# Shaping a nanobody against a MORN repeat protein

The target is a MORN repeat protein from Bacteroidota, possibly one domain of it. The site spans a series of strands and their connecting loops, mixing aromatic, aliphatic and charged side chains.

Target sequence: MDFNKKNILTVTVIFLQLSCELPKTKNNVVVHYKKITANRELPQGVTINGLKQGLWIDYDTLGHFRSSVSFLNGIENGEFRIFGEFGKLVQKVDIQEGKYNGRFENYGENGKIYAMGNYKNNKKIGDWLYYDDNGVLTEQEKWDNGKMLSKKVFKK

Starting nanobody: QVQLVESGGGLVQAGGSLRLSCAASGYIDPNDAMGWFRQAPGKEREGVAAMQWDGRYTLYADSVKGRFTISRDKGKNTVYLQMDSLKPEDTATYYCAAFLPGLVGDDNAHWGQGTQVTVSS

Co-folded model of the target and the binder:
Amino acid sequence: MDFNKKNILTVTVIFLQLSCELPKTKNNVVVHYKKITANRELPQGVTINGLKQGLWIDYDTLGHFRSSVSFLNGIENGEFRIFGEFGKLVQKVDIQEGKYNGRFENYGENGKIYAMGNYKNNKKIGDWLYYDDNGVLTEQEKWDNGKMLSKKVFKK
Amino acid sequence: QVQLVESGGGLVQAGGSLRLSCAASGYIDPNDAMGWFRQAPGKEREGVAAMQWDGRYTLYADSVKGRFTISRDKGKNTVYLQMDSLKPEDTATYYCAAFLPGLVGDDNAHWGQGTQVTVSS
């Protein structure tokens, strides 16, 4: 398989087949910005041919992160994060094809997880665990396809 | 199966106050959010305020921060929106919603029927 020799008949036949399959379009890539003040803007994310791709970030009026989510062909796909005051992480959830699918975590003011569990297609599944501000487990729930099967509350 | 019923809308002069209520019938997951959205004629629906049902966080639109306060009463299964220092641009139909945290998707949200707020100059 070596076409570097450029056999005229072979090249002609291959070239005719390739010309029928050549793309005629060019990707249109646009970087989007959010205006924070009259003279300050921050990058939000990218569209390719009008569809959001990759990480997209939103900001509050002081320019701190408010939220972030990744897109694939205009549909949320990847980790979604919500930030509180001063850009502190408050919540994180996995998304596949626009639906919660994977791990969910809520964070307290101490930076520790106070609630965690899993979703499948927007419905709670498996164990959901809750902690107090000292990191002590206070509650455990079990879920199947959005239906709570059991709940155990620990002392105090 | 959650039903949401808003009340408390009306006509008020600029600078005035209103308190919206949204009573929920049914279970609200403590990790889920409840909140308020609004839609003015000819505009897209926008978020106003939301809070996680267990009270751990609240979010406000920049246009209402400092003027509006979201709260809830777990015993009454009700979320409130206290609207102070109202402006004509706050005129809209206000909707209560219950939704998964972080994303407001139509598949996962339960919406009320809306209540009209009109602010005259």

Numbering is sequential along each chain, not by an antibody scheme. Every structure and binding effect here is a computed prediction, not a measurement. Each variant makes replacements in the incumbent, the best binder so far, and is compared with it.

## 1. D29N

Problem: In CDR1, binder D29 packs against target K124 and forms a salt bridge with it. What does D29N do?

Solution: The replacement is predicted to be very harmful, and no reliable pose emerges. Asparagine keeps the size but drops the charge, so the ion pair probably matters.

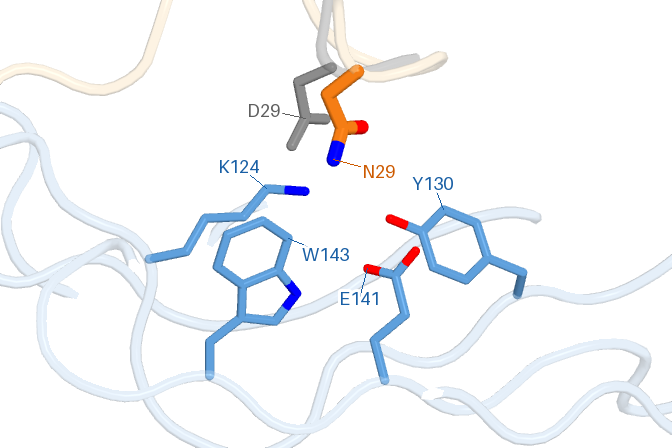
D29N near target K124 and Y130, with the old side chain gray, the new one orange and target residues blue. The close-ups each come from a single predicted structure, whose polar contacts are dashed; the text counts only contacts that most of the models share.

## 2. Y27K and P101F

Problem: Binder Y27 (CDR1) grazes target W143 and M148. Binder P101 (CDR3) rests on target Q91, and its backbone hydrogen-bonds to target Y100. How do Y27K and P101F fare together?

Solution: The pair is predicted to be very harmful, leaving the binder's placement uncertain. Phenylalanine may crowd CDR3, but either replacement could be responsible.

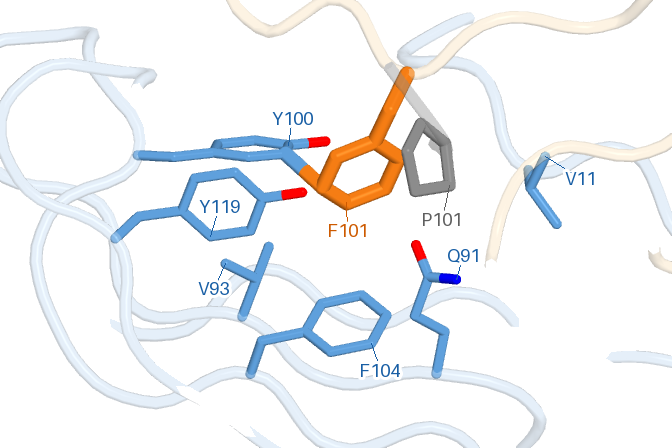
P101F with target Q91, Y100 and F104.

## 3. G102L

Problem: Binder G102 (CDR3) only brushes target F80, I82, Q91 and Y100. What follows from G102L?

Solution: Leucine is predicted to be helpful, and this variant becomes the incumbent. It packs against target E76, F80 and I95, while the pose shifts and binder P101 moves from target Q91 onto F80 and I82. Covering more hydrophobic surface likely outweighs a lost hydrogen bond from binder N108 to target N122.

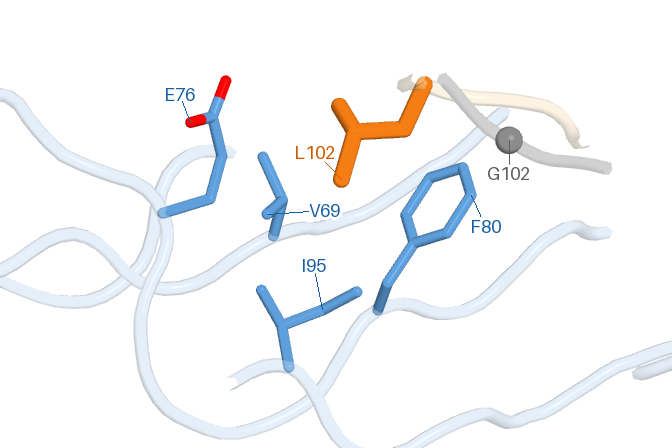
G102L with target E76, F80 and I95.

## 4. Y27S and Y57R

Problem: Binder Y27 now skims target E141 and M148, while binder Y57 (CDR2) lies against target I82 and V90. What do Y27S and Y57R bring?

Solution: Together they are predicted to be harmful. Serine makes no lasting contact. Arginine keeps target V90 and hydrogen-bonds to Y114 and the V90 and Y107 backbones, but leaves I82. The pose shifts, breaking the salt bridge from binder D62 to target R66. These losses may outweigh the new bonds, though neither replacement is isolated.

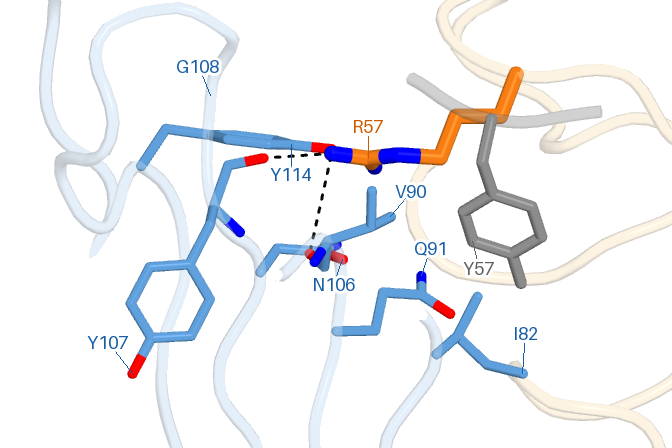
Y57R with target I82, V90, Y107 and Y114.

## 5. P30Y and L102Y

Problem: Binder P30 (CDR1) lightly contacts target Y130, and binder L102 sits against target E76, F80 and I95. What is the effect of P30Y with L102Y?

Solution: This variant is predicted to be very harmful and yields no dependable pose. Either ring might fit poorly, or losing proline might loosen CDR1.

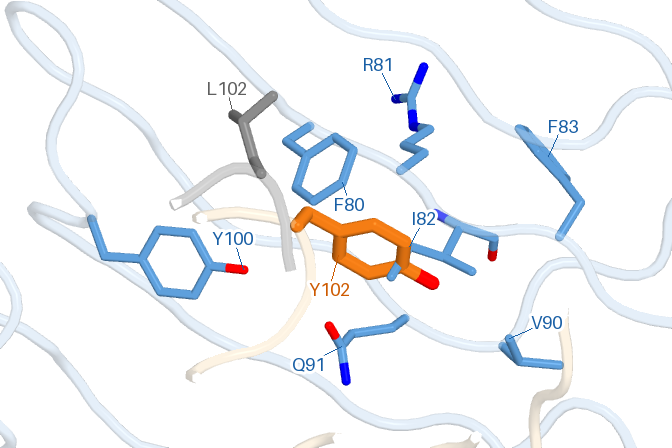
L102Y with target F80, I82 and Q91.

## 6. P101G

Problem: Binder P101 packs against target F80 and I82, with a backbone hydrogen bond to target Y100. What does P101G do?

Solution: Glycine is predicted to be helpful and is carried forward, although it only grazes target Q91, Y100 and F104. In the shifted pose, binder L100 takes up a backbone bond to target Y100, and binder D54 and Y57 bond to target Y114 and the Y107 backbone, respectively. Binder L102 leaves target E76 and F80. A smaller, more flexible residue probably lets its neighbors settle better.

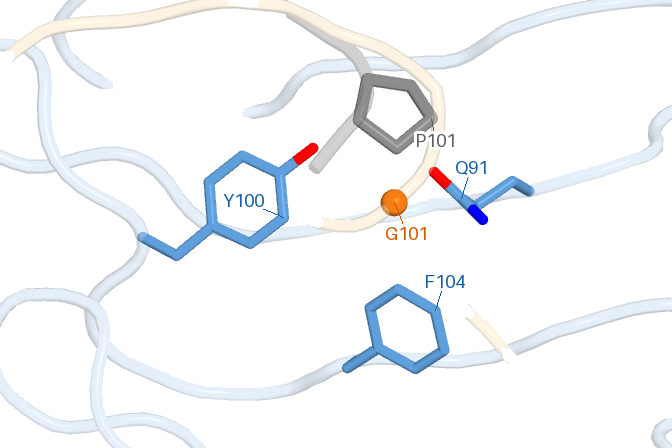
P101G with target Q91, Y100 and F104.

## 7. L100R and D107G

Problem: In CDR3, binder L100 packs against target Y100, Y119 and N122, and binder D107 bonds through its backbone to N122. How do L100R and D107G compare?

Solution: The combination is predicted to be harmful. Arginine keeps both tyrosine contacts and bonds to the target N122 backbone, and glycine keeps the aspartate's bond. However, the pose shifts and binder D106 loses target G98, K99 and N122. Either replacement may unsettle that stretch of loop.

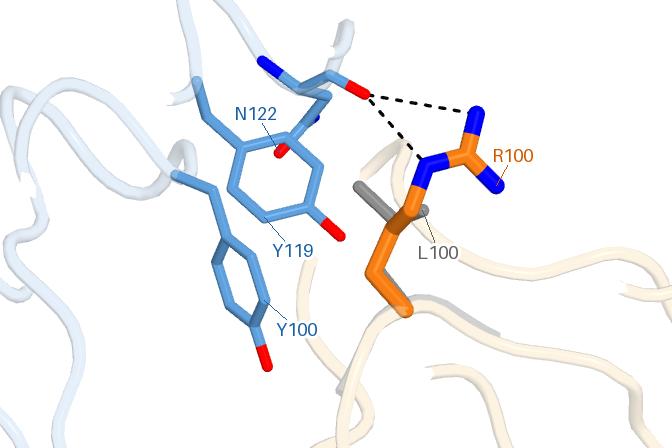
L100R with target Y100, Y119 and N122.

## 8. D32F and G101S

Problem: Binder D32 (CDR1) brushes target Y119, and binder G101 brushes target Q91, Y100 and F104. What comes of D32F with G101S?

Solution: Jointly they are predicted to be very harmful. Phenylalanine finds no stable partner. Serine hydrogen-bonds to target Q91, but the pose moves: binder L102 leaves Q91, and binder L100 loses its bond to target Y100. Serine may displace its neighbors, though D32F could also be responsible.

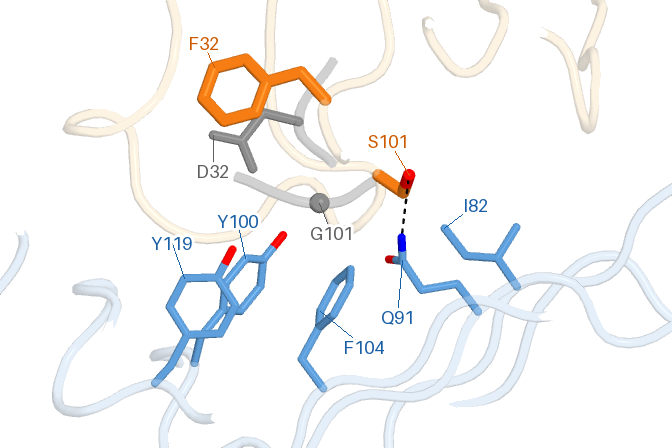
G101S and D32F with target Q91, Y100 and Y119.

## 9. L100V and L103Y

Problem: Binder L100 contacts target Y100, Y119 and N122, and binder L103 (CDR3) packs against target F80. Both backbones bond to target Y100. What happens with L100V and L103Y?

Solution: The pair is predicted to be helpful and gives a new incumbent. Both backbone bonds survive a shift in pose. Valine keeps the two target tyrosines, leaving N122 to binder N108. The new tyrosine packs against target E76, F80, I95 and Y100 and hydrogen-bonds to E76. A hydroxyl-bearing ring plausibly suits this hydrophobic patch with its acidic edge, but the credit cannot be divided.

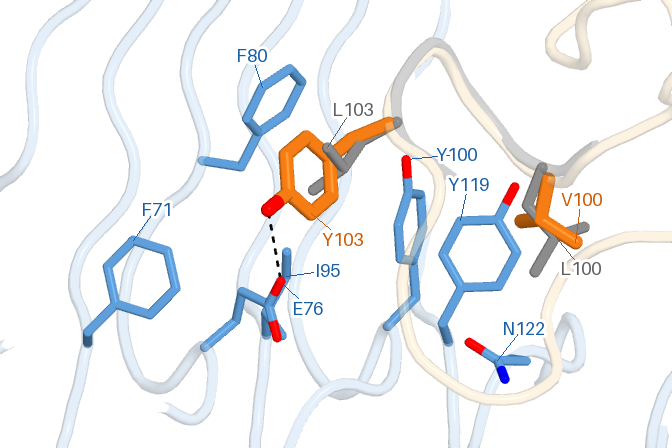
L103Y and L100V with target E76, F80, I95, Y100 and Y119.

## 10. G101Y

Problem: Binder G101 makes only faint contact with target Q91, Y100 and F104. What does G101Y do?

Solution: Tyrosine here is predicted to be very harmful, with no trustworthy pose. Sparse contact need not mean spare room, and the ring probably cannot fit without moving the loop.

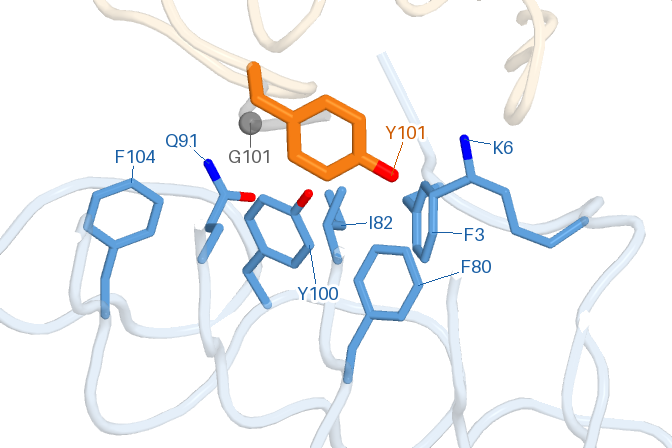
G101Y with target F80, Q91, Y100 and F104.

## 11. D29F

Problem: Binder D29 still forms its salt bridge with target K124. How does D29F fare?

Solution: It is predicted to be very harmful, and the complex has no convincing arrangement. Like asparagine, phenylalanine lacks the negative charge, which is the likely common cause.

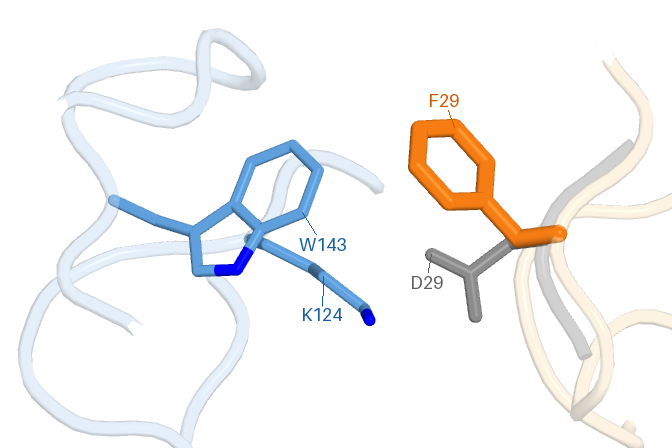
D29F with target K124 and W143.

## 12. G101R

Problem: Binder G101 lies lightly against target Q91, Y100 and F104. What results from G101R?

Solution: Arginine is predicted to be very harmful. It forms a salt bridge with target E76, packs against F80 and Y100, and hydrogen-bonds to Y100. But the pose shifts, costing binder V100 its bond to target Y100 and binder D62 its salt bridges with target K34 and R66. The local gains seem to displace the wider interface.

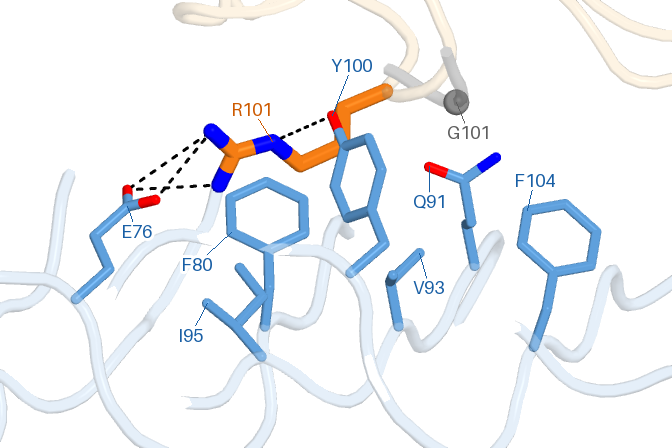
G101R with target E76, F80 and Y100.

## 13. D29Y

Problem: Binder D29 pairs with the charge of target K124. What is the effect of D29Y?

Solution: This replacement is predicted to be very harmful, again without a credible pose. A hydroxyl apparently cannot stand in for the carboxylate.

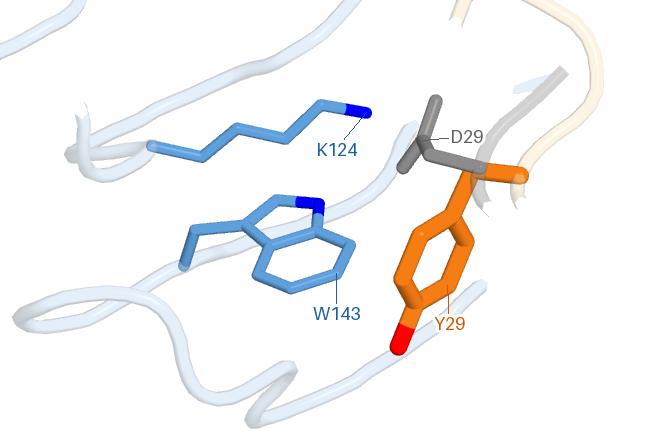
D29Y with target K124 and W143.

## 14. G105L

Problem: Binder G105 (CDR3) just reaches target G98. What does G105L change?

Solution: Leucine is predicted to be harmless but brings no clear gain, so the incumbent stays. It packs against target E76, I95, G98, K99 and Y100, and binder D107 gains a salt bridge with K99. Meanwhile binder Y103 loses target I95, and binder D106 loses target G98. The exchanges probably cancel.

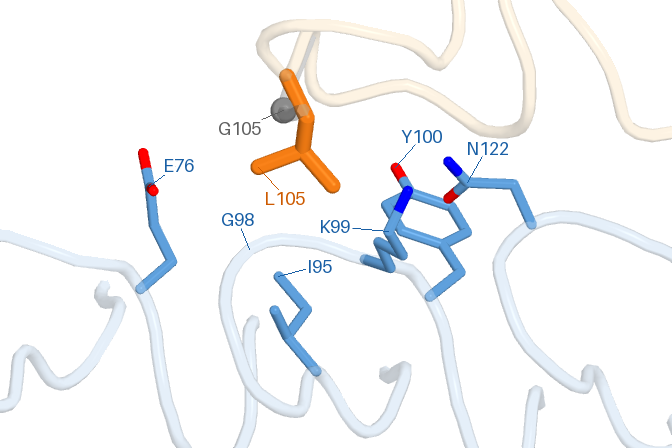
G105L with target E76, I95, G98, K99 and Y100.

## 15. Y103V

Problem: Binder Y103 contacts target E76, F80, I95 and Y100, hydrogen-bonding to E76 and Y100. How does Y103V compare?

Solution: Shortening the side chain is predicted to be harmful. In a shifted pose, valine packs only against target F80 and I82, and both bonds are gone. Tyrosine's reach and hydroxyl therefore appear useful.

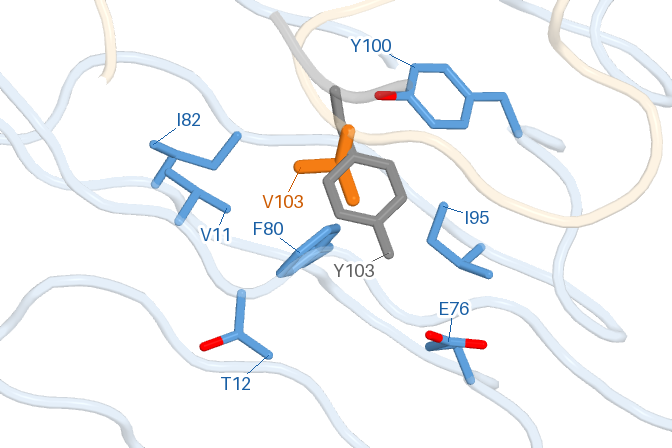
Y103V with target E76, F80, I82, I95 and Y100.

## 16. G101I

Problem: Binder G101 has slight contact with target Q91, Y100 and F104. What comes of G101I?

Solution: The variant is predicted to be very harmful. Isoleucine packs against target F80, I82, V93 and Y100, but the pose moves and binder L102 loses its contacts with target I82, Q91 and Y100. As with arginine, added bulk seems to come at its neighbors' expense.

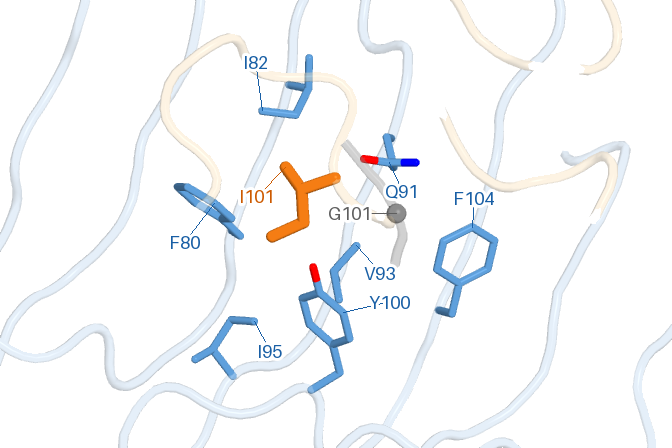
G101I with target F80, I82, V93 and Y100.

## What the target wants

The best design is variant 9, carrying L100V, P101G, G102L and L103Y. It is predicted to bind far better than the start, with a confidently modelled interface.

Final sequence: QVQLVESGGGLVQAGGSLRLSCAASGYIDPNDAMGWFRQAPGKEREGVAAMQWDGRYTLYADSVKGRFTISRDKGKNTVYLQMDSLKPEDTATYYCAAFVGLYVGDDNAHWGQGTQVTVSS

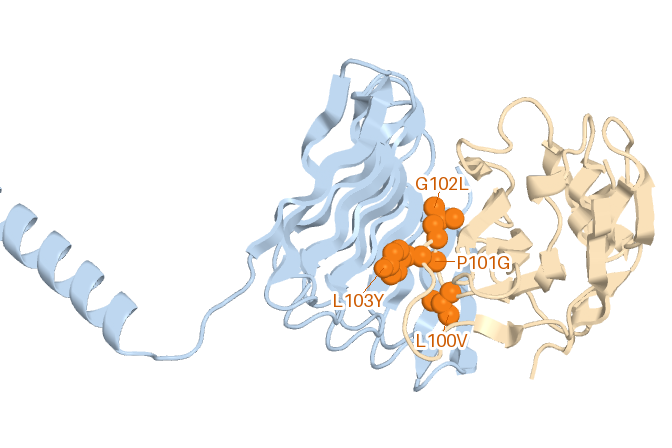
The final complex, with the target pale blue, the binder pale orange and side chains that differ from the start as orange spheres.

The predictions favor a CDR3 whose backbone bonds to target Y100 from binder positions 100, 102 and 103. They favor an aliphatic residue at binder 100 against target Y100 and Y119, glycine at 101, leucine at 102 against target I82 and Q91, and tyrosine at 103 across target F80 and I95, bonded to E76. Binder D106, D107 and N108 hold the target's G98, K99 and N122.

Outside CDR3, they favor aspartate at binder 29, facing target K124. The model also retains binder N31 bonded to target N106 and Y130, binder Q52 and D54 bonded to target Y114, binder Y57 on target I82 and V90, and framework D62 paired with target K34 and R66, though none is tested alone.

The predictions argue against removing the charge at binder 29, adding bulk at 101, shrinking 103 to valine, or gaining local contacts by displacing established ones.